A nanobody against the S4 domain of a tyrosine–tRNA ligase

How does a binder recognize a surface where hydrophobic side chains lie among charges of both signs? The site on the S4 RNA-binding domain of Mesoplasma florum tyrosine–tRNA ligase poses this problem. Its strands carry tyrosine, leucine and isoleucine alongside several lysines and a glutamate, and any polar group that a binder covers must give up some of its water.

Target sequence: TSAIDAIVNVNAASSKREAREFINAKAISFNDVAVQDENMLLSEIKTIKNNKIIVKKGKKKYYLLEIK

Starting nanobody: QVQLQESGGGLVQAGGSLRLSCTTSGRTSSIKIMSWFRQAPGEEREFVGAISLDDGFTYYADSVKGRFTISRDNAKNTFYLQMNSLKTEDTAVYYCAANTRRHLLGADESVAYWGQGTQVTVSS

The predicted pose of the binder on its target:
């Protein structure tokens, strides 16, 4: 699962194109690590509390992604 | 249908503490996440913190980490925001919010139920 897919899946973006725009603008972080590469995979991210990734969009929007 | 009612807002001096309460009623078994948001005049409503009701996981916005704590009392259907070390920048209307889906911590456009809000004013 790619970062783009994850961002759309949690409704942080409405489309893959919009997700790419947010990543290119450096507006997205996963667990406080900025997403630099639109092809980044979720398997590359250290989770918190065993399976959680906090997706932050801009300064004020937060989403919870759980890896099952 | 879920109803949310905030209480506990008021005037407090900077450095002080205040505890907000959110009482839930109705079909509360559908709730997966309880959240607090706040909105200062002229600003977008912003995420403050949330608790996942499945496992008790809590998460907080960077601006309040270490100062604010969310807890719950299931026996009273009540959910709390303890605010310590308050700053004038914390002045806002505070809202409790409930979500029925697990992915939606702090996106206000996706909140299923809102409370009416309670004013918190932090004076210098």
């Amino acid at each position: 699962t790619s970062a783009i897919d994850a961002i759309v899946n949690v409704n942080a973006a409405s489309s893959k194109r919009e997700a790419r725009e947010f990543i290119n603008a450096k507006a997205i972080s996963f667990n406080d690590v900025a997403v630099q590469d639109e092809n980044m995979l979720l398997s590359e991210i250290k989770t918190i509390k065993n399976n959680k990734i906090i997706v932050k969009k801009g300064k004020k929007k937060y989403y919870l992604l759980e890896i099952k | 249908q879920v109803q949310l009612q905030e209480s506990g807002g008021g005037l407090v001096q900077a450095g002080g503490s205040l505890r907000l309460s959110c009482t839930t009623s109705g079909r509360t078994s559908s709730i997966k996440i309880m959240s607090w948001f706040r909105q200062a005049p002229g600003e977008e409503r912003e995420f403050v913190g949330a608790i996942s009701l499945d496992d008790g996981f809590t998460y907080y916005a960077d601006s309040v980490k270490g100062r604010f704590t969310i807890s719950r009392d299931n026996a009273k259907n009540t959910f709390y925001l303890q605010m310590n070390s308050l700053k004038t920048e914390d002045t806002a209307v505070y809202y409790c919010a409930a979500n029925t889906r697990r992915h939606l911590l702090g996106a206000d456009e996706s909140v299923a139920y809102w409370g009416q809000g309670t004013q918190v004013t932090v004076s210098s």

Residues are numbered sequentially along each chain, not by an antibody convention. The structures are computed, and every effect on binding described here comes from calculation rather than measurement.

In the starting model, the nanobody's CDR3 runs along the target strand from K61 to L64, CDR2 covers the region around target K52 and I54, and framework residues reach target K60 and Y62. Each variant is made from the best design so far and compared with it.

1. L105F, in CDR3, is predicted to bind about as well as the start. The leucine lies against target Y62, Y63 and L64, while phenylalanine keeps Y63 and L64 but loses Y62. The larger hydrophobic group appears to fit without adding anything, and leucine stays.

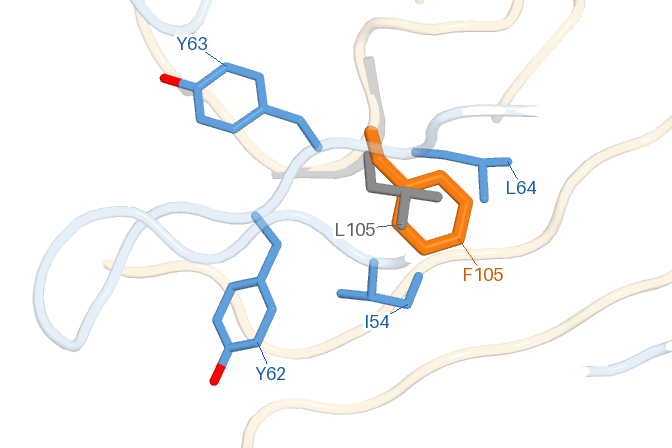
L105F beside target I54, Y62, Y63 and L64, with the old side chain in gray, the new one in orange and target residues in blue. Throughout, dashed lines are the polar contacts of just the one model drawn; a bond that most other predictions lack is treated as absent in the text.

2. With R102K, also in CDR3, predicted binding is essentially unchanged. The arginine only grazes target L64 and E66, whereas lysine forms a salt bridge with E66. The new ion pair may do no more than repay the cost of taking its charges from water. Arginine is retained.

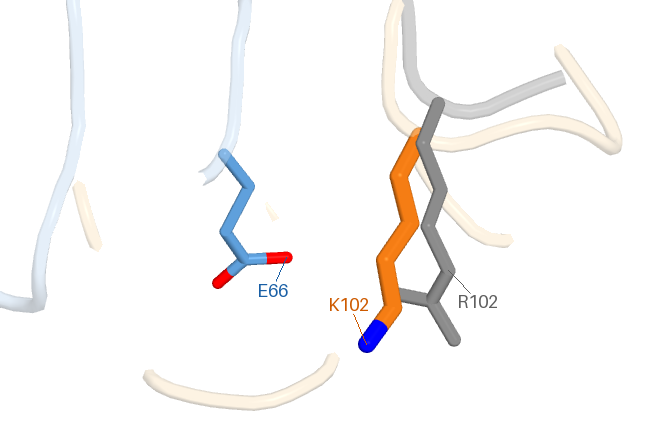
R102K and target E66.

3. The CDR2 edit F57Q makes no appreciable difference to predicted binding. Phenylalanine rests among target I48, K49, K52, I54 and L64, and glutamine exchanges that packing for a hydrogen bond to target N50. Its neighbors adjust: binder D54 pairs with target K52 and replaces binder D55 near target E66, while binder Y59 shifts from target Y62 to L64. These changes may offset the lost ring, but the edit is not kept.

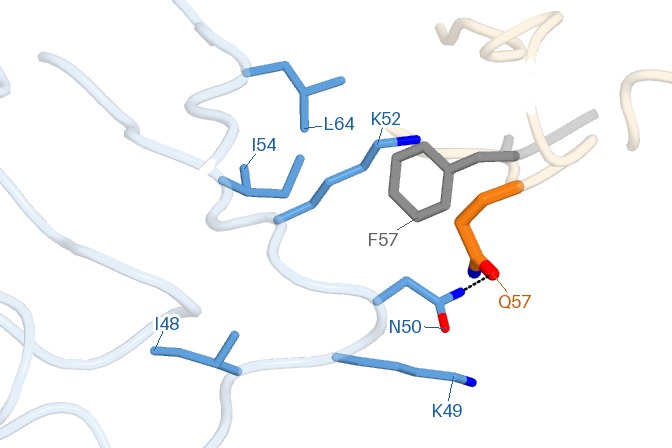
F57Q among target I48, K49, N50, K52, I54 and L64.

4. G106F, in CDR3, leaves predicted binding about where it was. Glycine makes a main-chain hydrogen bond with target Y62, and phenylalanine instead leans on Y62 and Y63. The binder also loses the backbone bond from H103 to target L64, the packing of L105 against target Y63 and the salt bridge from E109 to target K61. The new ring contacts seem to balance these losses, and glycine stays.

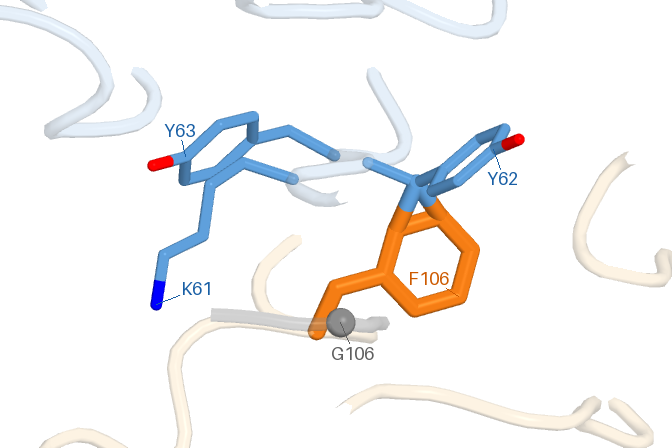
G106F next to target K61, Y62 and Y63.

5. The CDR3 variant S110Q is predicted to bind better. Serine has no lasting contact with the target, but glutamine hydrogen-bonds to the backbone of target N11, in a loop. The longer side chain probably carries a donor across a gap that serine cannot span. This variant becomes the best design so far.

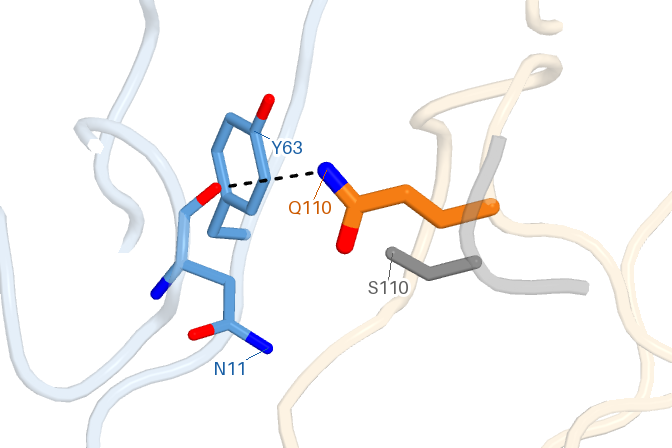
S110Q with target N11 and Y63.

6. H103Y, in CDR3, is predicted to bind worse. In the best design so far, histidine touches target V10, hydrogen-bonds to N11 and pairs its backbone with that of L64. Tyrosine preserves only the V10 contact, which suggests that its larger ring cannot sit where the polar bonds require. Histidine stays.

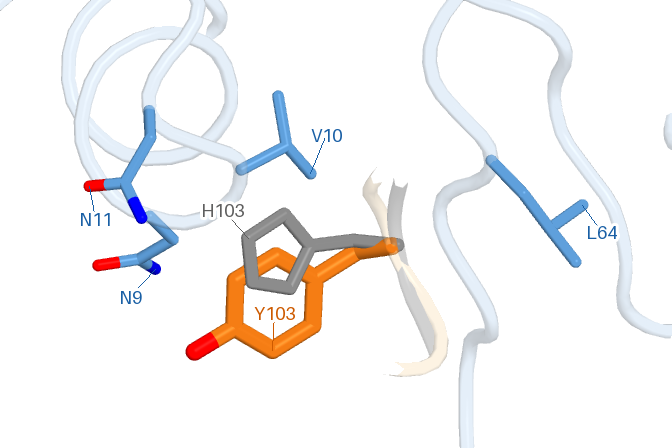
H103Y near target N9, V10, N11 and L64.

7. G106D puts an acid in CDR3, and the prediction is for worse binding. Aspartate keeps glycine's backbone bond to target Y62, adds packing against K61 and Y63, and forms a salt bridge with K61. Despite some gains elsewhere, binder E109 loses target K61, binder A107 loses target Y63, and binder H103 loses target N11. The aspartate may largely displace existing partners, and it is not kept.

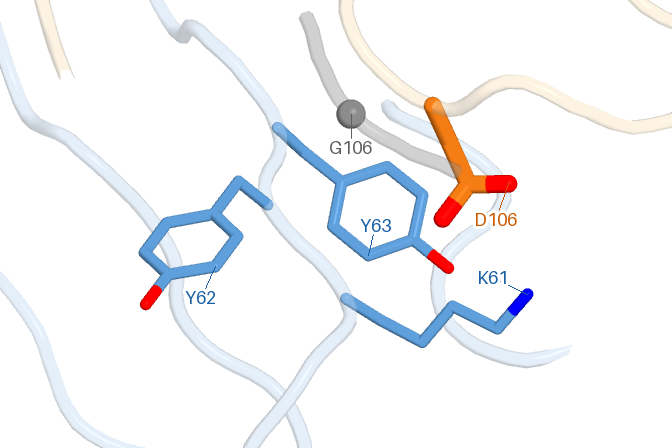
G106D beside target K61, Y62 and Y63.

8. R102K, now made in a CDR3 that carries Q110, is predicted to bind worse. Lysine again replaces arginine's glancing contacts with a salt bridge to target E66. The contacts do not explain why an edit that is neutral in the starting design is costly here. Arginine remains.

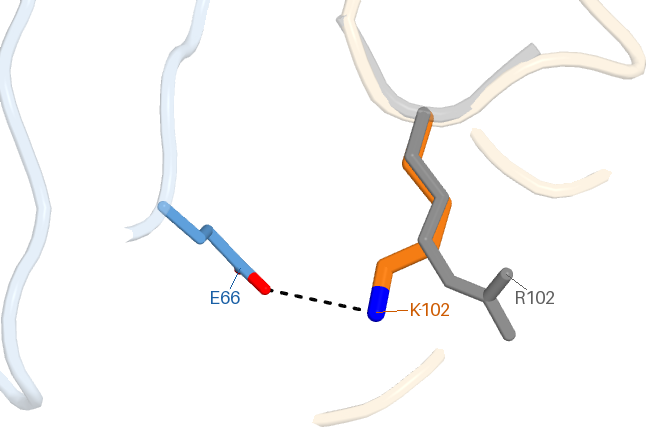
R102K shown with target E66.

9. For Y59M, in CDR2, predicted binding is about the same. Methionine keeps tyrosine's contacts with target I54 and Y62 and also reaches L64. Other contacts come and go, with the bond from binder H103 to target N11 among those lost. A flexible hydrophobic chain can apparently stand in for the ring, though tyrosine is retained.

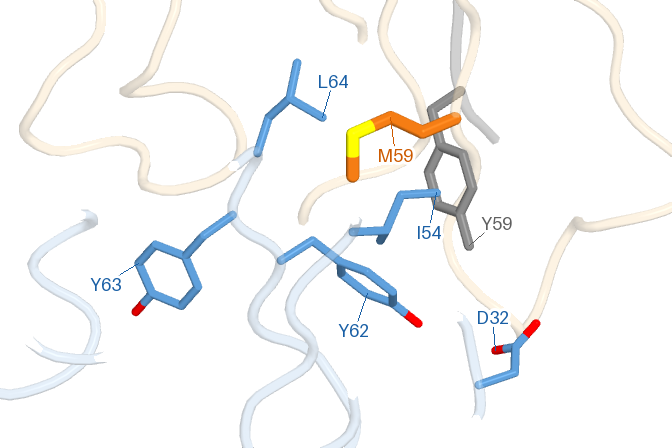
Y59M with target D32, I54, Y62, Y63 and L64.

10. D108Q removes a charge from CDR3 and is predicted to bind worse. Aspartate forms a salt bridge with target K61, while glutamine finds no stable partner. A new bridge from binder E46 to target K60 does not appear to make up the difference, so aspartate stays.

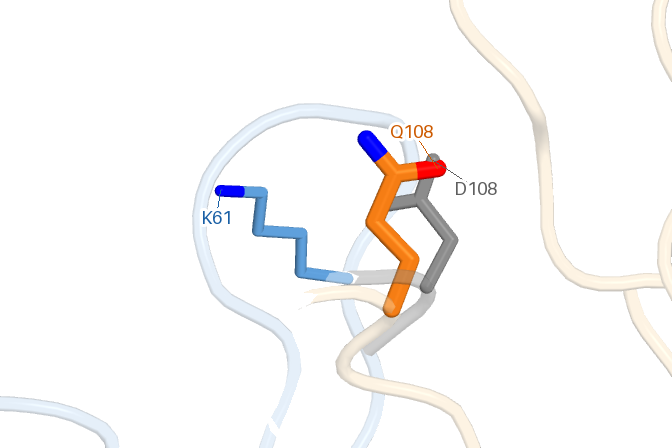
D108Q and target K61.

11. The CDR2 variant F57I is predicted to bind far worse. Phenylalanine spans the patch formed by target I48, K49, K52, I54 and L64, but with isoleucine the nanobody cannot be placed reliably, so there are no new contacts to interpret. Since glutamine is tolerated here, branching close to the backbone is a more plausible cause than the missing ring alone. The edit is dropped.

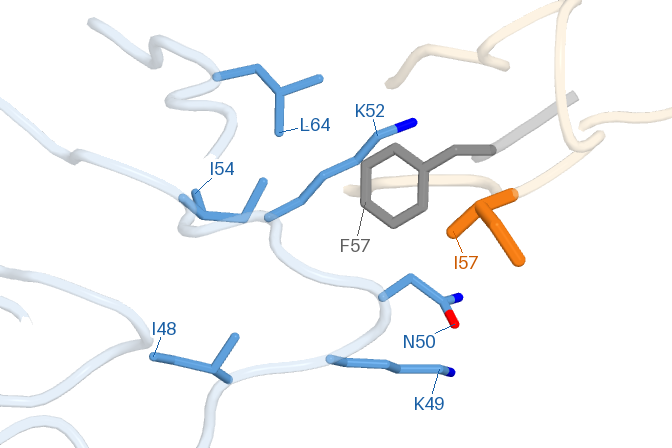
F57I with target I48, K49, N50, K52, I54 and L64.

12. With D55N in CDR2, the nanobody is predicted to bind worse. Aspartate forms a salt bridge with target K52 while lying near the like charge of E66. Asparagine is similar in size but neutral, and hardly meets either residue. The attraction to lysine seems to outweigh the repulsion from glutamate, and aspartate is kept.

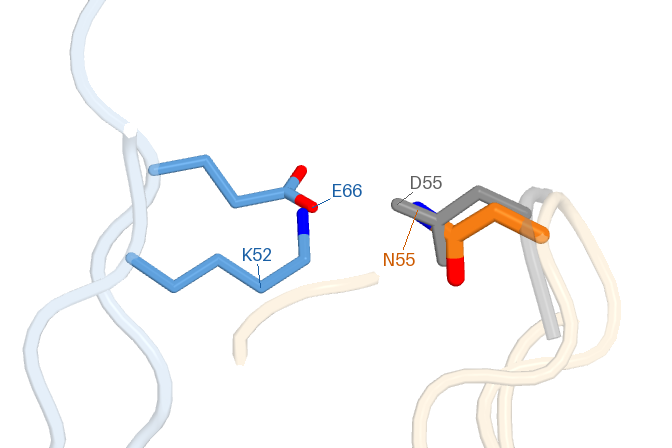
D55N near target K52 and E66.

13. Q110N shortens a CDR3 side chain by one methylene and is predicted to bind worse. Glutamine's hydrogen bond to the backbone of target N11 gives way to a faint contact. Both residues end in an amide, so reach is the likely difference. Glutamine stays.

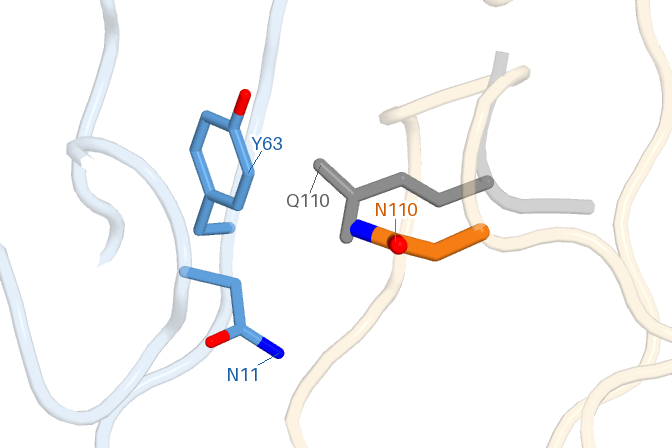
Q110N beside target N11 and Y63.

14. F57Y adds a hydroxyl to the CDR2 ring, and predicted binding worsens. Tyrosine lies against target N50 and K52, giving up phenylalanine's contacts with I48, K49, I54 and L64. The hydroxyl may be hard to accommodate in that patch. Yet glutamine also leaves the patch, with a similar recruitment of binder D54 to target K52 and no penalty, so lost packing is not a full explanation. Phenylalanine is retained.

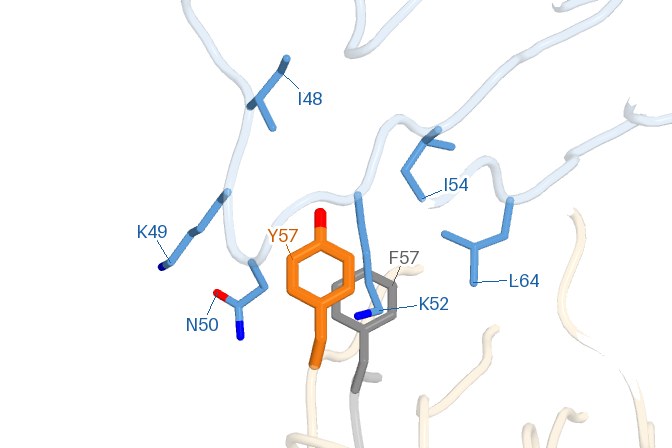
F57Y among target I48, K49, N50, K52, I54 and L64.

15. Q110A, in CDR3, is predicted to bind worse. Alanine cannot make glutamine's hydrogen bond to the target N11 backbone and has no persistent contact of its own. Binder H103 loses its bond to N11 as well. Together with serine and asparagine, this points to a need for both length and a polar tip, and glutamine remains.

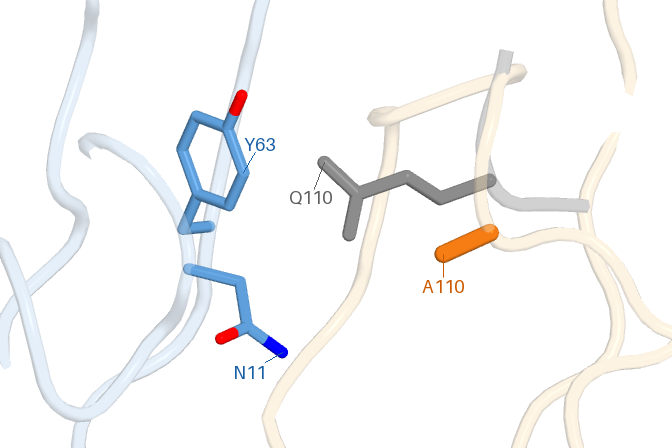
Q110A with target N11 and Y63.

16. For D55Q, in CDR2, the prediction is worse binding. Glutamine turns the like-charge encounter with target E66 into a hydrogen bond but gives up the salt bridge to K52. Both neutral amides thus fall short of aspartate, which suggests that the charge is what matters. The edit is not kept.

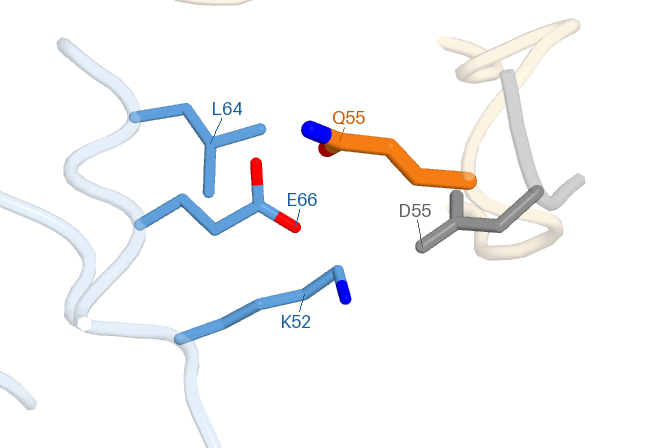
D55Q next to target K52, L64 and E66.

17. L104N makes a CDR3 position polar and is predicted to bind better. Leucine rests against target Y63, whereas asparagine only brushes Y62, so direct contacts do not account for the gain. Asparagine may better suit the loop's conformation or its exposure to water. The edit joins S110Q in the best design so far.

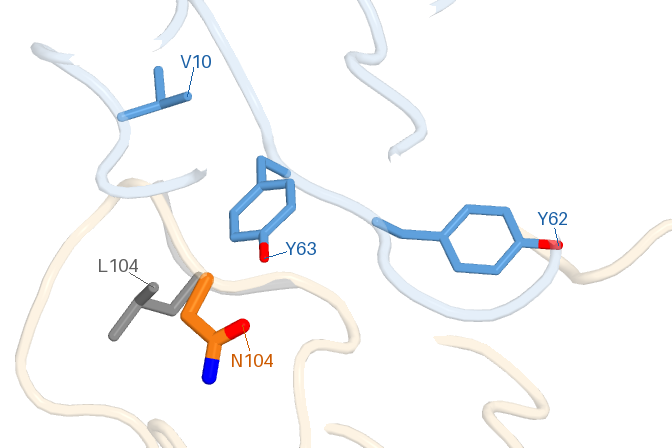
L104N near target V10, Y62 and Y63.

18. With R101S in CDR3, the nanobody is predicted to bind better. Arginine makes only marginal contact with target N11, and serine has no consistent partner, but the adjacent binder R102 now forms a salt bridge with target E66. Removing a bulky, positive neighbor may let R102 and the loop settle differently. The bridge alone is an uncertain explanation, since lysine at 102 makes one without benefit. The edit is carried forward.

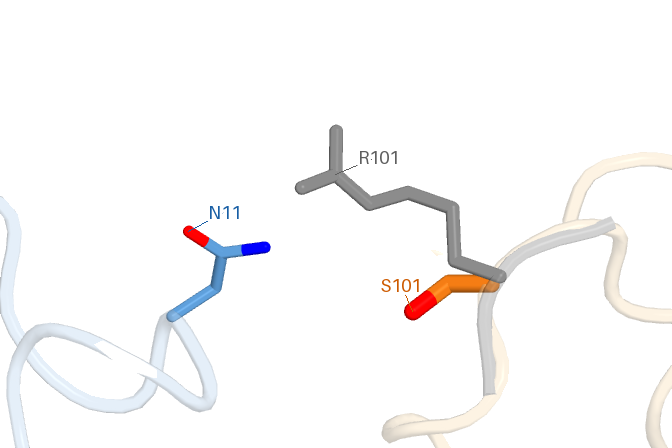
R101S and target N11.

The best design overall is R101S/L104N/S110Q. It is predicted to bind far better than the start, and its interface is modelled with confidence.

Final nanobody: QVQLQESGGGLVQAGGSLRLSCTTSGRTSSIKIMSWFRQAPGEEREFVGAISLDDGFTYYADSVKGRFTISRDNAKNTFYLQMNSLKTEDTAVYYCAANTSRHNLGADEQVAYWGQGTQVTVSS

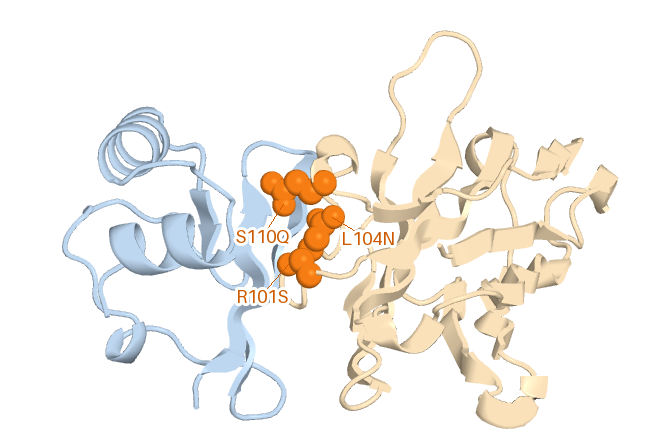
The whole final complex, with the target in pale blue, the nanobody in pale orange and the side chains of R101S/L104N/S110Q as orange spheres.

The predictions favor a binder whose CDR3 lies along the target strand, with H103 bonded to the backbone of target L64, and L105 and G106 to that of target Y62. Binder F47, F57, Y59 and L105 cover the hydrophobic surface around target I54 and Y62 through L64. Position 59 tolerates methionine, and positions 105 and 106 each tolerate phenylalanine, all without gain. Position 57 is more selective, accepting phenylalanine or glutamine but disfavoring tyrosine and especially isoleucine.

Around this core, the predictions favor aspartates at binder positions 55 and 108, facing target K52 and K61, and a glutamine at 110 long enough to reach the backbone of target N11. They prefer the smaller, neutral serine at 101 and asparagine at 104, with arginine left at 102. The edits to avoid are those that neutralize either aspartate, shorten residue 110, put tyrosine at 103, or add an acid at 106, where target K61 already has partners.